# Mutating a nanobody against an actinomycete thioesterase domain-containing protein

The target is a thioesterase domain-containing protein from Actinomycetes.

Target sequence: MTDAPTTGSDAMRMFFPGSPLIGTLGVEIIDLGEGSARLRMPFVDANTTIGPMVHGGAIAACIDLGIMAAAWAGESPVPEQLRGVTVSMSVNFIAPAMNDDIEIIGTRLRRGRKLSHCSVEIRTRSDDQLVATGSGVYQVG

Starting nanobody, numbered sequentially along the chain: DVQLVESGGGLVQPGGSLRLSCAASESKVSDYTMAWYRQGPGEQRELVAVILLNGETGYADSVKGRFTISRDNAKNMVYLLMSNLRPEDTAVYYCNRVVFSPWGQGTQVTVSS

The two are predicted to dock like this:
């Protein structure tokens, strides 16, 4: 008996917690704006390479989630089918993240008919250092 | 945290132009993706323009072709050049990092004949 979402931000808040991979990574929504998103991945052993370094694969997953969240956060009205897929993604690794939570900041730059072009910054939570950047195209609906 | 002060708003006639300024005091604007937002009476705050770390820009459809965001790293400033203003552009304009709190006081833009 849950009302259908009326905005992309509402849809994102409803679906994000139900994703098994997102749950495994522990990523949470911190804030959603119109065409923008701030998410956070906690530092846990499951997300590391060796020792205290956050795994590059986990960072790449964060880029994908940032693209998705930013694309959905600006969507209004919500498409009839609540579906989406990452069409393309690039990741540029800048610096390691050591024993620190990860901040994920996504921004939608453009919206075509179904395709959103997004950019993502990955930063450490404790001192706001740039860890990675990424970009991608996401299809909503 | 970045402390930001918006300025440059005012009353203009439709078709007019304004340049908004955003002064940062504690961090370099070149270190972050920076954005302009606006909030009209009784409306939610909306993203208007964004400038990425690499200088790439993005705009809301409602302002595309009329507004230009820019950054002057030497002066630690972010600007929004608004041209061909319309009554629906009337709002308080805010500068901030994308999806970040807290917000400044903003600067009022009023477009009225």
């Amino acid at each position: 008996m849950t009302d259908a979402p009326t905005t992309g931000s509402d849809a994102m808040r409803m679906f994000f917690p139900g994703s098994p991979l997102i749950g495994t990574l522990g990523v949470e929504i911190i804030d959603l704006g119109e065409g923008s998103a701030r998410l956070r991945m906690p530092f846990v052993d499951a997300n590391t390479t060796i020792g205290p370094m956050v795994h590059g694969g986990a960072i790449a997953a964060c880029i994908d989630l940032g693209i998705m969240a930013a694309a959905w956060a600006g969507e209004s009205p919500v498409p009839e089918q609540l579906r989406g897929v990452t069409v393309s993604m690039s990741v540029n690794f800048i610096a390691p993240a050591m024993n620190d939570d990860i901040e994920i900041i996504g921004t939608r730059l453009r919206r075509g008919r179904k395709l959103s072009h997004c950019s993502v910054e990955i930063r450490t939570r404790s001192d706001d250092q740039l860890v990675a950047t990424g970009s991608g195209v996401y299809q909503v609906g | 945290d970045v402390q930001l002060v918006e300025s440059g708003g005012g009353l203009v006639q439709p078709g007019g132009s304004l340049r908004l300024s955003c002064a940062a005091s504690e961090s370099k604007v070149s270190d972050y993706t920076m954005a302009w937002y606006r909030q009209g009476p009784g409306e939610q705050r909306e993203l208007v323009a964004v400038i990425l770390l690499n200088g790439e820009t993005g705009y809301a459809d409602s302002v595309k072709g009329r507004f230009t965001i820019s950054r002057d790293n030497a002066k630690n400033m972010v600007y929004l050049l608004m041209s061909n203003l319309r009554p629906e552009d009337t709002a308080v304009y805010y500068c901030n990092r994308v999806v970040f709190s807290p917000w400044g006081q903003g600067t009022q833009v009023t477009v009225s004949s």

All structures and binding effects described here are computed, and none has been measured.

## Glutamine in place of Glu56, asparagine in place of Val99

Provided the binder carries glutamine in place of Glu56 and asparagine in place of Val99, its hold on the target is predicted to loosen. In the starting design, our first template, Glu56 of CDR2 lies against target Leu109 and forms a salt bridge with Arg110. Val99 of CDR3 rests on the target's Ser36, Ala37 and Arg38. The candidate has no reliable pose, and we cannot divide the blame between the lost charge and the lost hydrophobic side chain.

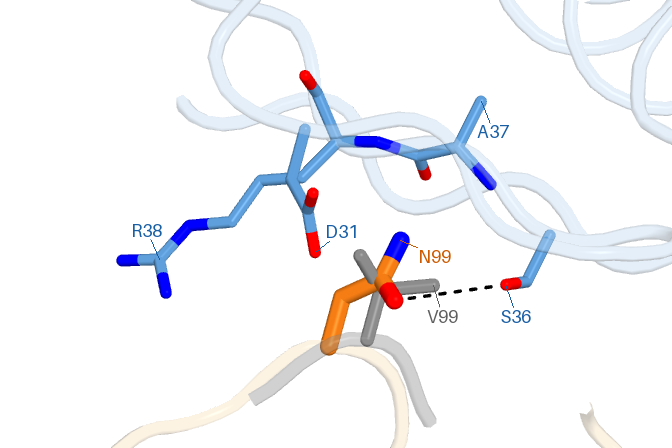
Asparagine in place of Val99 near target Asp31, Ser36, Ala37 and Arg38, with the old side chain gray, the new one orange and target residues blue. Here and below, any dashes link polar atoms that lie close in one sampled model; the text counts only contacts that most of the models share.

## Methionine in place of Glu56

Against the template, the candidate with methionine in place of Glu56 loses on predicted affinity. Methionine could in principle lie against target Leu109, but it cannot pair with Arg110. Its placement is uncertain, so we can only infer that the carboxylate is useful here.

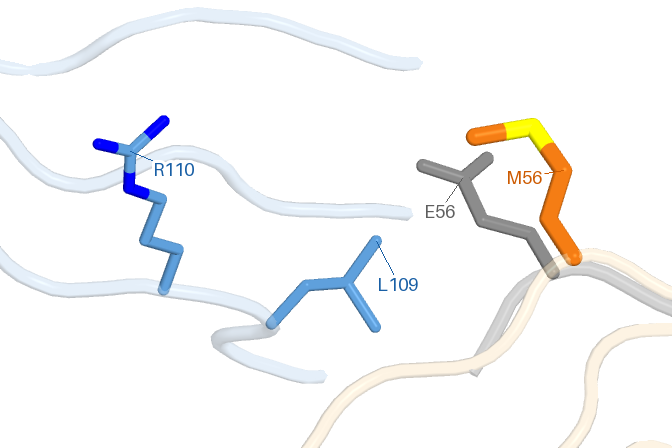
Methionine in place of Glu56, with target Leu109 and Arg110.

## Lysine in place of Val99

For lysine in place of Val99, the computed binding verdict is favorable. Lysine keeps valine's contacts with target Ser36, Ala37 and Arg38 and reaches onward to Asp31 and Leu32. It forms a salt bridge with that aspartate and a hydrogen bond to the backbone of target Gly33, while its own backbone bonds to Arg38. Elsewhere, binder Glu46 no longer sits close to the like charge of target Glu34.

A long, flexible side chain seems to suit this site, packing along the strands while its tip finds polar partners. This candidate becomes the template.

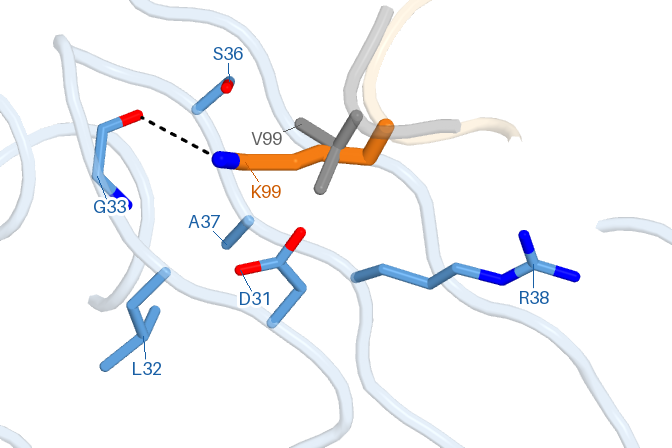
Lysine in place of Val99, with target Asp31, Leu32, Gly33, Ser36, Ala37 and Arg38.

## Phenylalanine in place of Leu52

It would seem that phenylalanine in place of Leu52 leaves predicted affinity lower. The leucine, in CDR2, sits against target Leu109 and Ser119. The ring keeps both contacts and adds Thr107, but binder Glu56 loses its contact with Leu109. Extra bulk may disturb the neighboring fit: touching more of the target need not help.

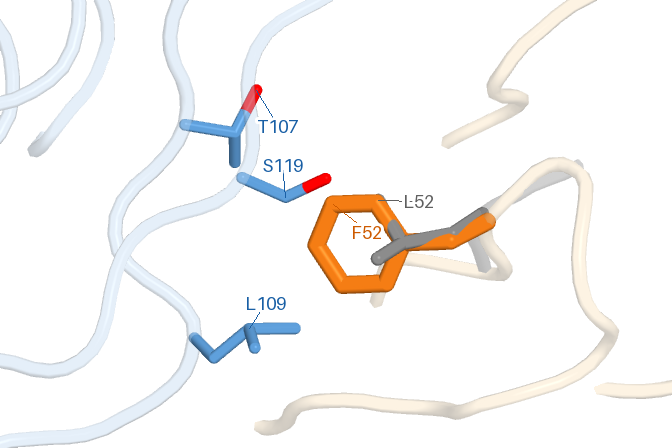
Phenylalanine in place of Leu52, with target Thr107, Leu109 and Ser119.

## Tyrosine in place of Lys99

With tyrosine in place of Lys99, the binder's hold is expected to loosen greatly. No dependable pose emerges to compare with lysine's packing and polar bonds along target Asp31 to Arg38. Tyrosine has reach, but its broad, rigid ring probably cannot follow the surface as a flexible chain does.

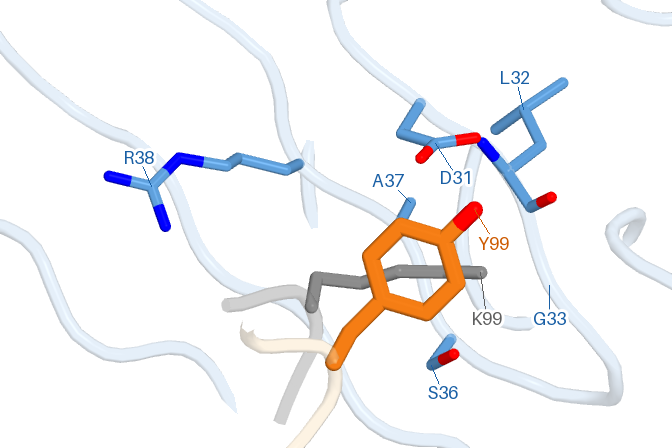
Tyrosine in place of Lys99, with target Asp31, Leu32, Gly33, Ser36, Ala37 and Arg38.

## Isoleucine in place of Thr33

Compared with the template, the candidate with isoleucine in place of Thr33 loses heavily on predicted affinity. This CDR1 threonine hydrogen bonds to target Glu121 through both backbone and side chain. The candidate's geometry is unresolved, but isoleucine lacks the hydroxyl and would bring a larger, nonpolar group up to a carboxylate, a likely reason for the loss.

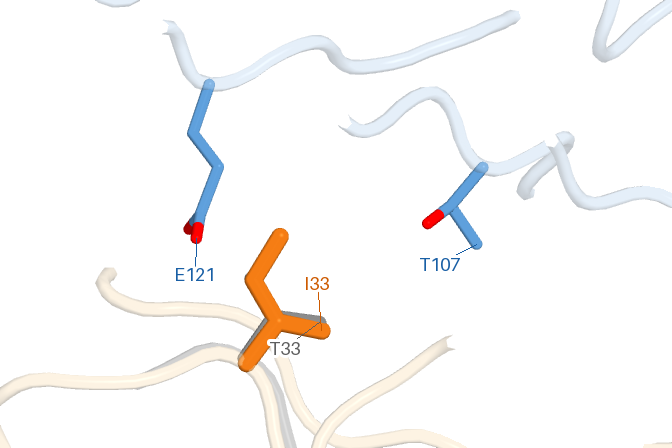
Isoleucine in place of Thr33, with target Thr107 and Glu121.

## Asparagine in place of Val98

Looking at asparagine in place of Val98, the modelled verdict is strongly unfavorable. In the template, this CDR3 valine meets Ile105 on a target strand, one hydrophobic side chain against another. The candidate cannot be placed with confidence. Presumably an amide gives up water there without gaining a hydrogen-bonding partner in return.

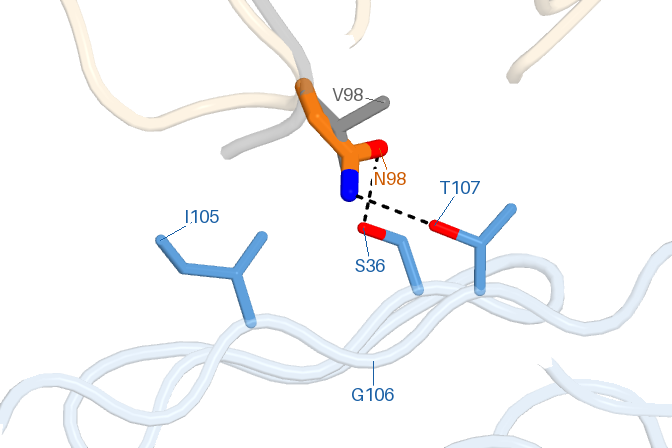
Asparagine in place of Val98, with target Ser36, Ile105, Gly106 and Thr107.

## Tyrosine in place of Arg97

It appears that tyrosine in place of Arg97 leaves computed affinity much lower. This CDR3 arginine forms a salt bridge with Asp128 in a target loop, while lying near the like charge of target Arg123. Tyrosine removes both the attraction and the repulsion, and yields no trustworthy pose. The salt bridge may well be worth more than the repulsion costs.

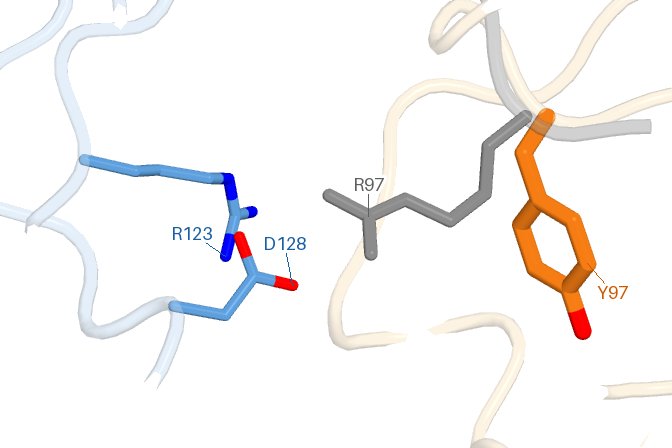
Tyrosine in place of Arg97, with target Arg123 and Asp128.

## Aspartate in place of Gly58

Provided aspartate stands in place of Gly58, the predicted hold weakens. This CDR2 glycine only grazes target Leu109, and the candidate's pose is uncertain, so contacts explain little. There may be scant room for a side chain, or the binder may need glycine's backbone freedom.

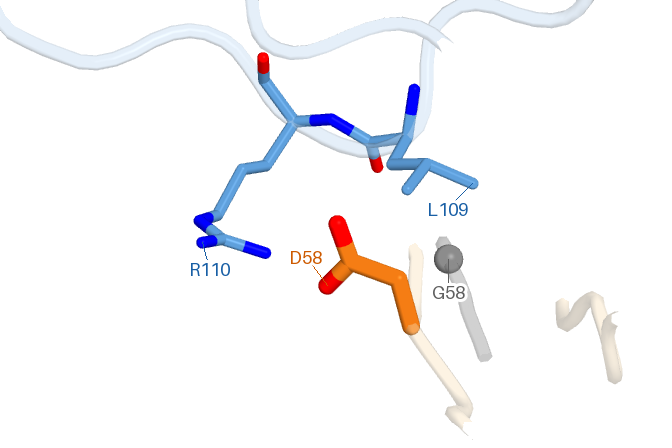
Aspartate in place of Gly58, with target Leu109 and Arg110.

## Serine in place of Thr33

Against the template, the candidate with serine in place of Thr33 roughly ties on predicted affinity. Serine keeps the side-chain hydrogen bond to target Glu121, although the backbone bond is no longer seen. Set beside the isoleucine result, this suggests that a small hydroxyl-bearing residue matters more than threonine's methyl group. The template keeps Thr33.

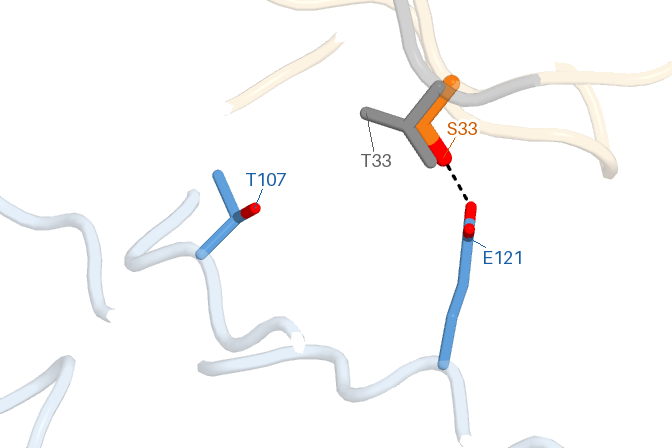
Serine in place of Thr33, with target Thr107 and Glu121.

## Glutamate in place of Tyr32

For glutamate in place of Tyr32, the predicted verdict is sharply unfavorable. The CDR1 tyrosine lies against target Arg123. Glutamate might seem a natural partner for arginine, but it removes the ring's packing surface and adds negative charge near target Glu121 and Asp128. Either could matter, and without a settled pose we cannot choose between them.

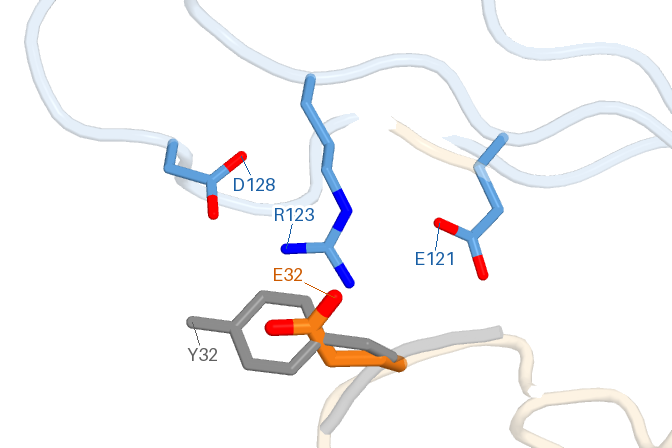
Glutamate in place of Tyr32, with target Glu121, Arg123 and Asp128.

## Tryptophan in place of Leu52

Tryptophan in place of Leu52 would seem to leave modelled affinity far lower. No convincing arrangement replaces leucine's fit against target Leu109 and Ser119. Phenylalanine is already a predicted setback and this larger ring fares worse still, which points to limited space at the position.

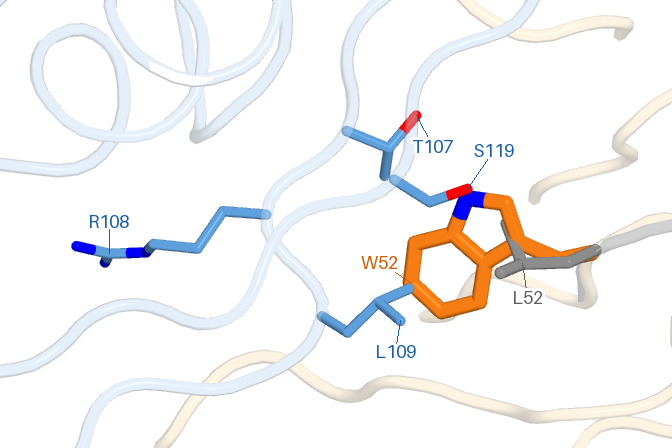
Tryptophan in place of Leu52, laid onto the template's pose, with target Thr107, Arg108, Leu109 and Ser119.

## Leucine in place of Gly58, glutamate in place of Tyr59

With leucine in place of Gly58 and glutamate in place of Tyr59, the binder's hold is predicted to slacken greatly. Both original CDR2 residues merely brush target Leu109, and the candidate has no reliable pose, so the contacts do not account for the loss. The mutations may disturb the binder's own structure, but their effects cannot be separated.

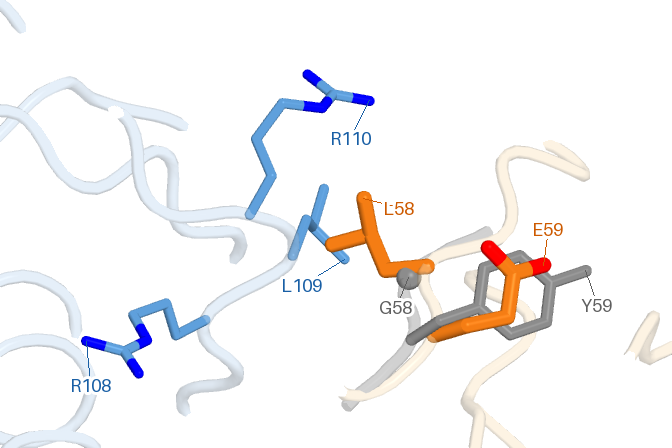
Leucine in place of Gly58 and glutamate in place of Tyr59, laid onto the template's pose, with target Arg108, Leu109 and Arg110.

## Lysine in place of Ser101

Against the template, the candidate with lysine in place of Ser101 wins on predicted affinity. Neither residue makes a lasting contact with the target from this CDR3 position. However, neighboring Phe100 regains the packing against target Arg38 that it has in the starting design. The effect may be indirect, through the shape of the loop, though the contacts do not establish this. Lys101 joins Lys99 in the template.

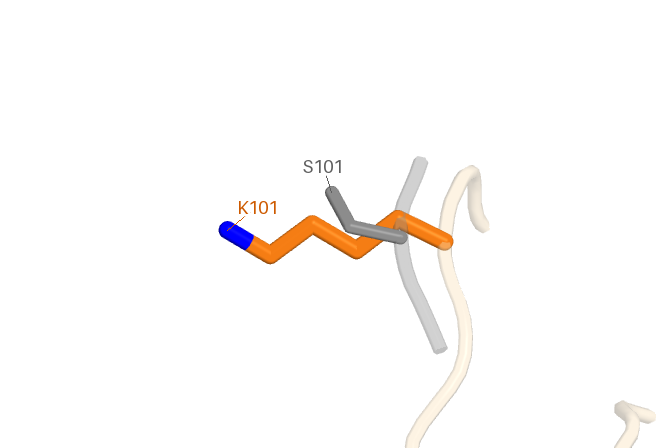
Lysine in place of Ser101, with no target residue near enough to be drawn.

## Asparagine in place of Lys99

Looking at asparagine in place of Lys99, the computed verdict is heavily unfavorable. The candidate's pose is unresolved. Asparagine is polar but short, and probably cannot both cover target Ser36, Ala37 and Arg38 and extend toward Asp31 as lysine does. Polarity alone does not appear to satisfy this site.

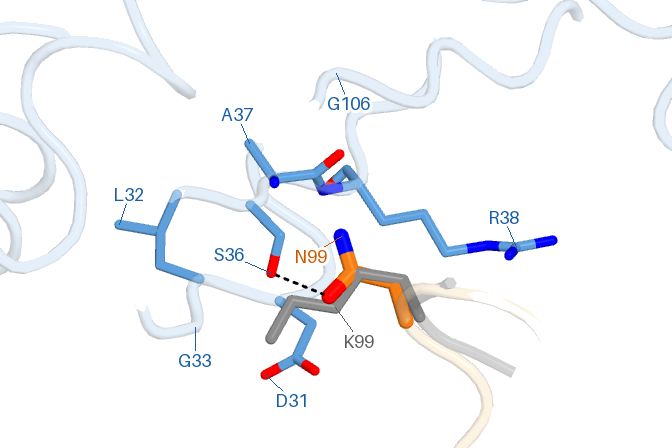
Asparagine in place of Lys99, with target Asp31, Leu32, Gly33, Ser36, Ala37, Arg38 and Gly106.

## Isoleucine in place of Leu52, glutamate in place of Lys99

It would seem that isoleucine in place of Leu52, together with glutamate in place of Lys99, leaves predicted affinity much higher. Isoleucine keeps leucine's contacts with target Leu109 and Ser119. Glutamate still lies against target Asp31, Ser36, Ala37 and Arg38, and adds packing on Ile105 and a hydrogen bond to Ser36. It gives up lysine's contact with Leu32 and its bonds to Gly33 and Arg38, and the salt bridge with Asp31 becomes a meeting of like charges.

Position 99 evidently need not be positive; length and flexibility may be what lysine and glutamate both supply. Neither mutation is tested alone, so the credit belongs to the pair, and both are kept.

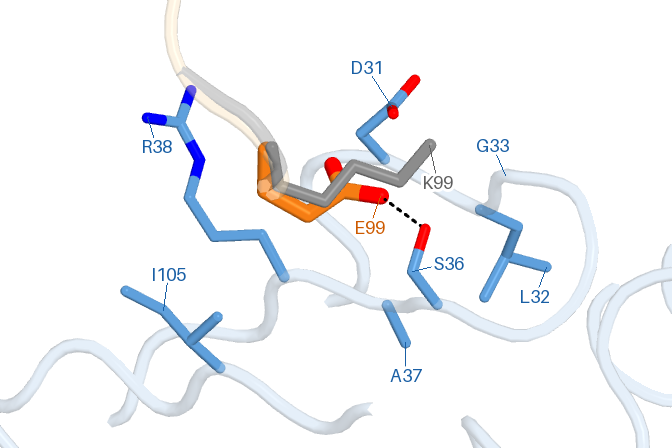
Glutamate in place of Lys99, with target Asp31, Leu32, Gly33, Ser36, Ala37, Arg38 and Ile105.

## What this target wants from a binder

The best design overall carries Ile52, Glu99 and Lys101. It is predicted to bind far better than the starting nanobody, and its interface is modelled with confidence.

Final sequence: DVQLVESGGGLVQPGGSLRLSCAASESKVSDYTMAWYRQGPGEQRELVAVIILNGETGYADSVKGRFTISRDNAKNMVYLLMSNLRPEDTAVYYCNRVEFKPWGQGTQVTVSS

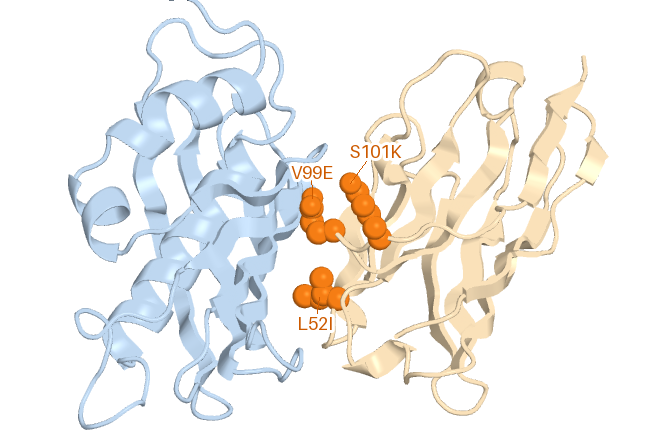
The final complex, with the target pale blue, the binder pale orange and the side chains that differ from the start as orange spheres.

In CDR1, the predictions favor tyrosine at 32 against target Arg123, and threonine or serine at 33 to bond with Glu121. The backbone of binder Asp31 also bonds to Arg123.

In CDR2, they favor a medium-sized aliphatic residue at 52 against target Leu109 and Ser119, glutamate at 56, and Gly58 and Tyr59 left alone. Glu56 still touches Leu109 in the final model, though its early salt bridge with Arg110 is absent. Binder Val50 covers target Thr107, and Leu53 covers Glu121 and Leu130; alternatives to these are untested.

In CDR3, they favor arginine at 97 to pair with target Asp128, valine over a polar amide at 98, and lysine at 101, which seems to act indirectly. Position 99 does best with a long, flexible, charged side chain along target Ser36 to Arg38: lysine, or glutamate in combination with Ile52.

The predictions argue against aromatic bulk at 52 or 99, asparagine at 98 or 99, isoleucine at 33, glutamate at 32, and removing the charge at 56 or 97. They also caution against judging by charge alone, since the best design leaves both Arg97 and Glu99 near target residues of like charge.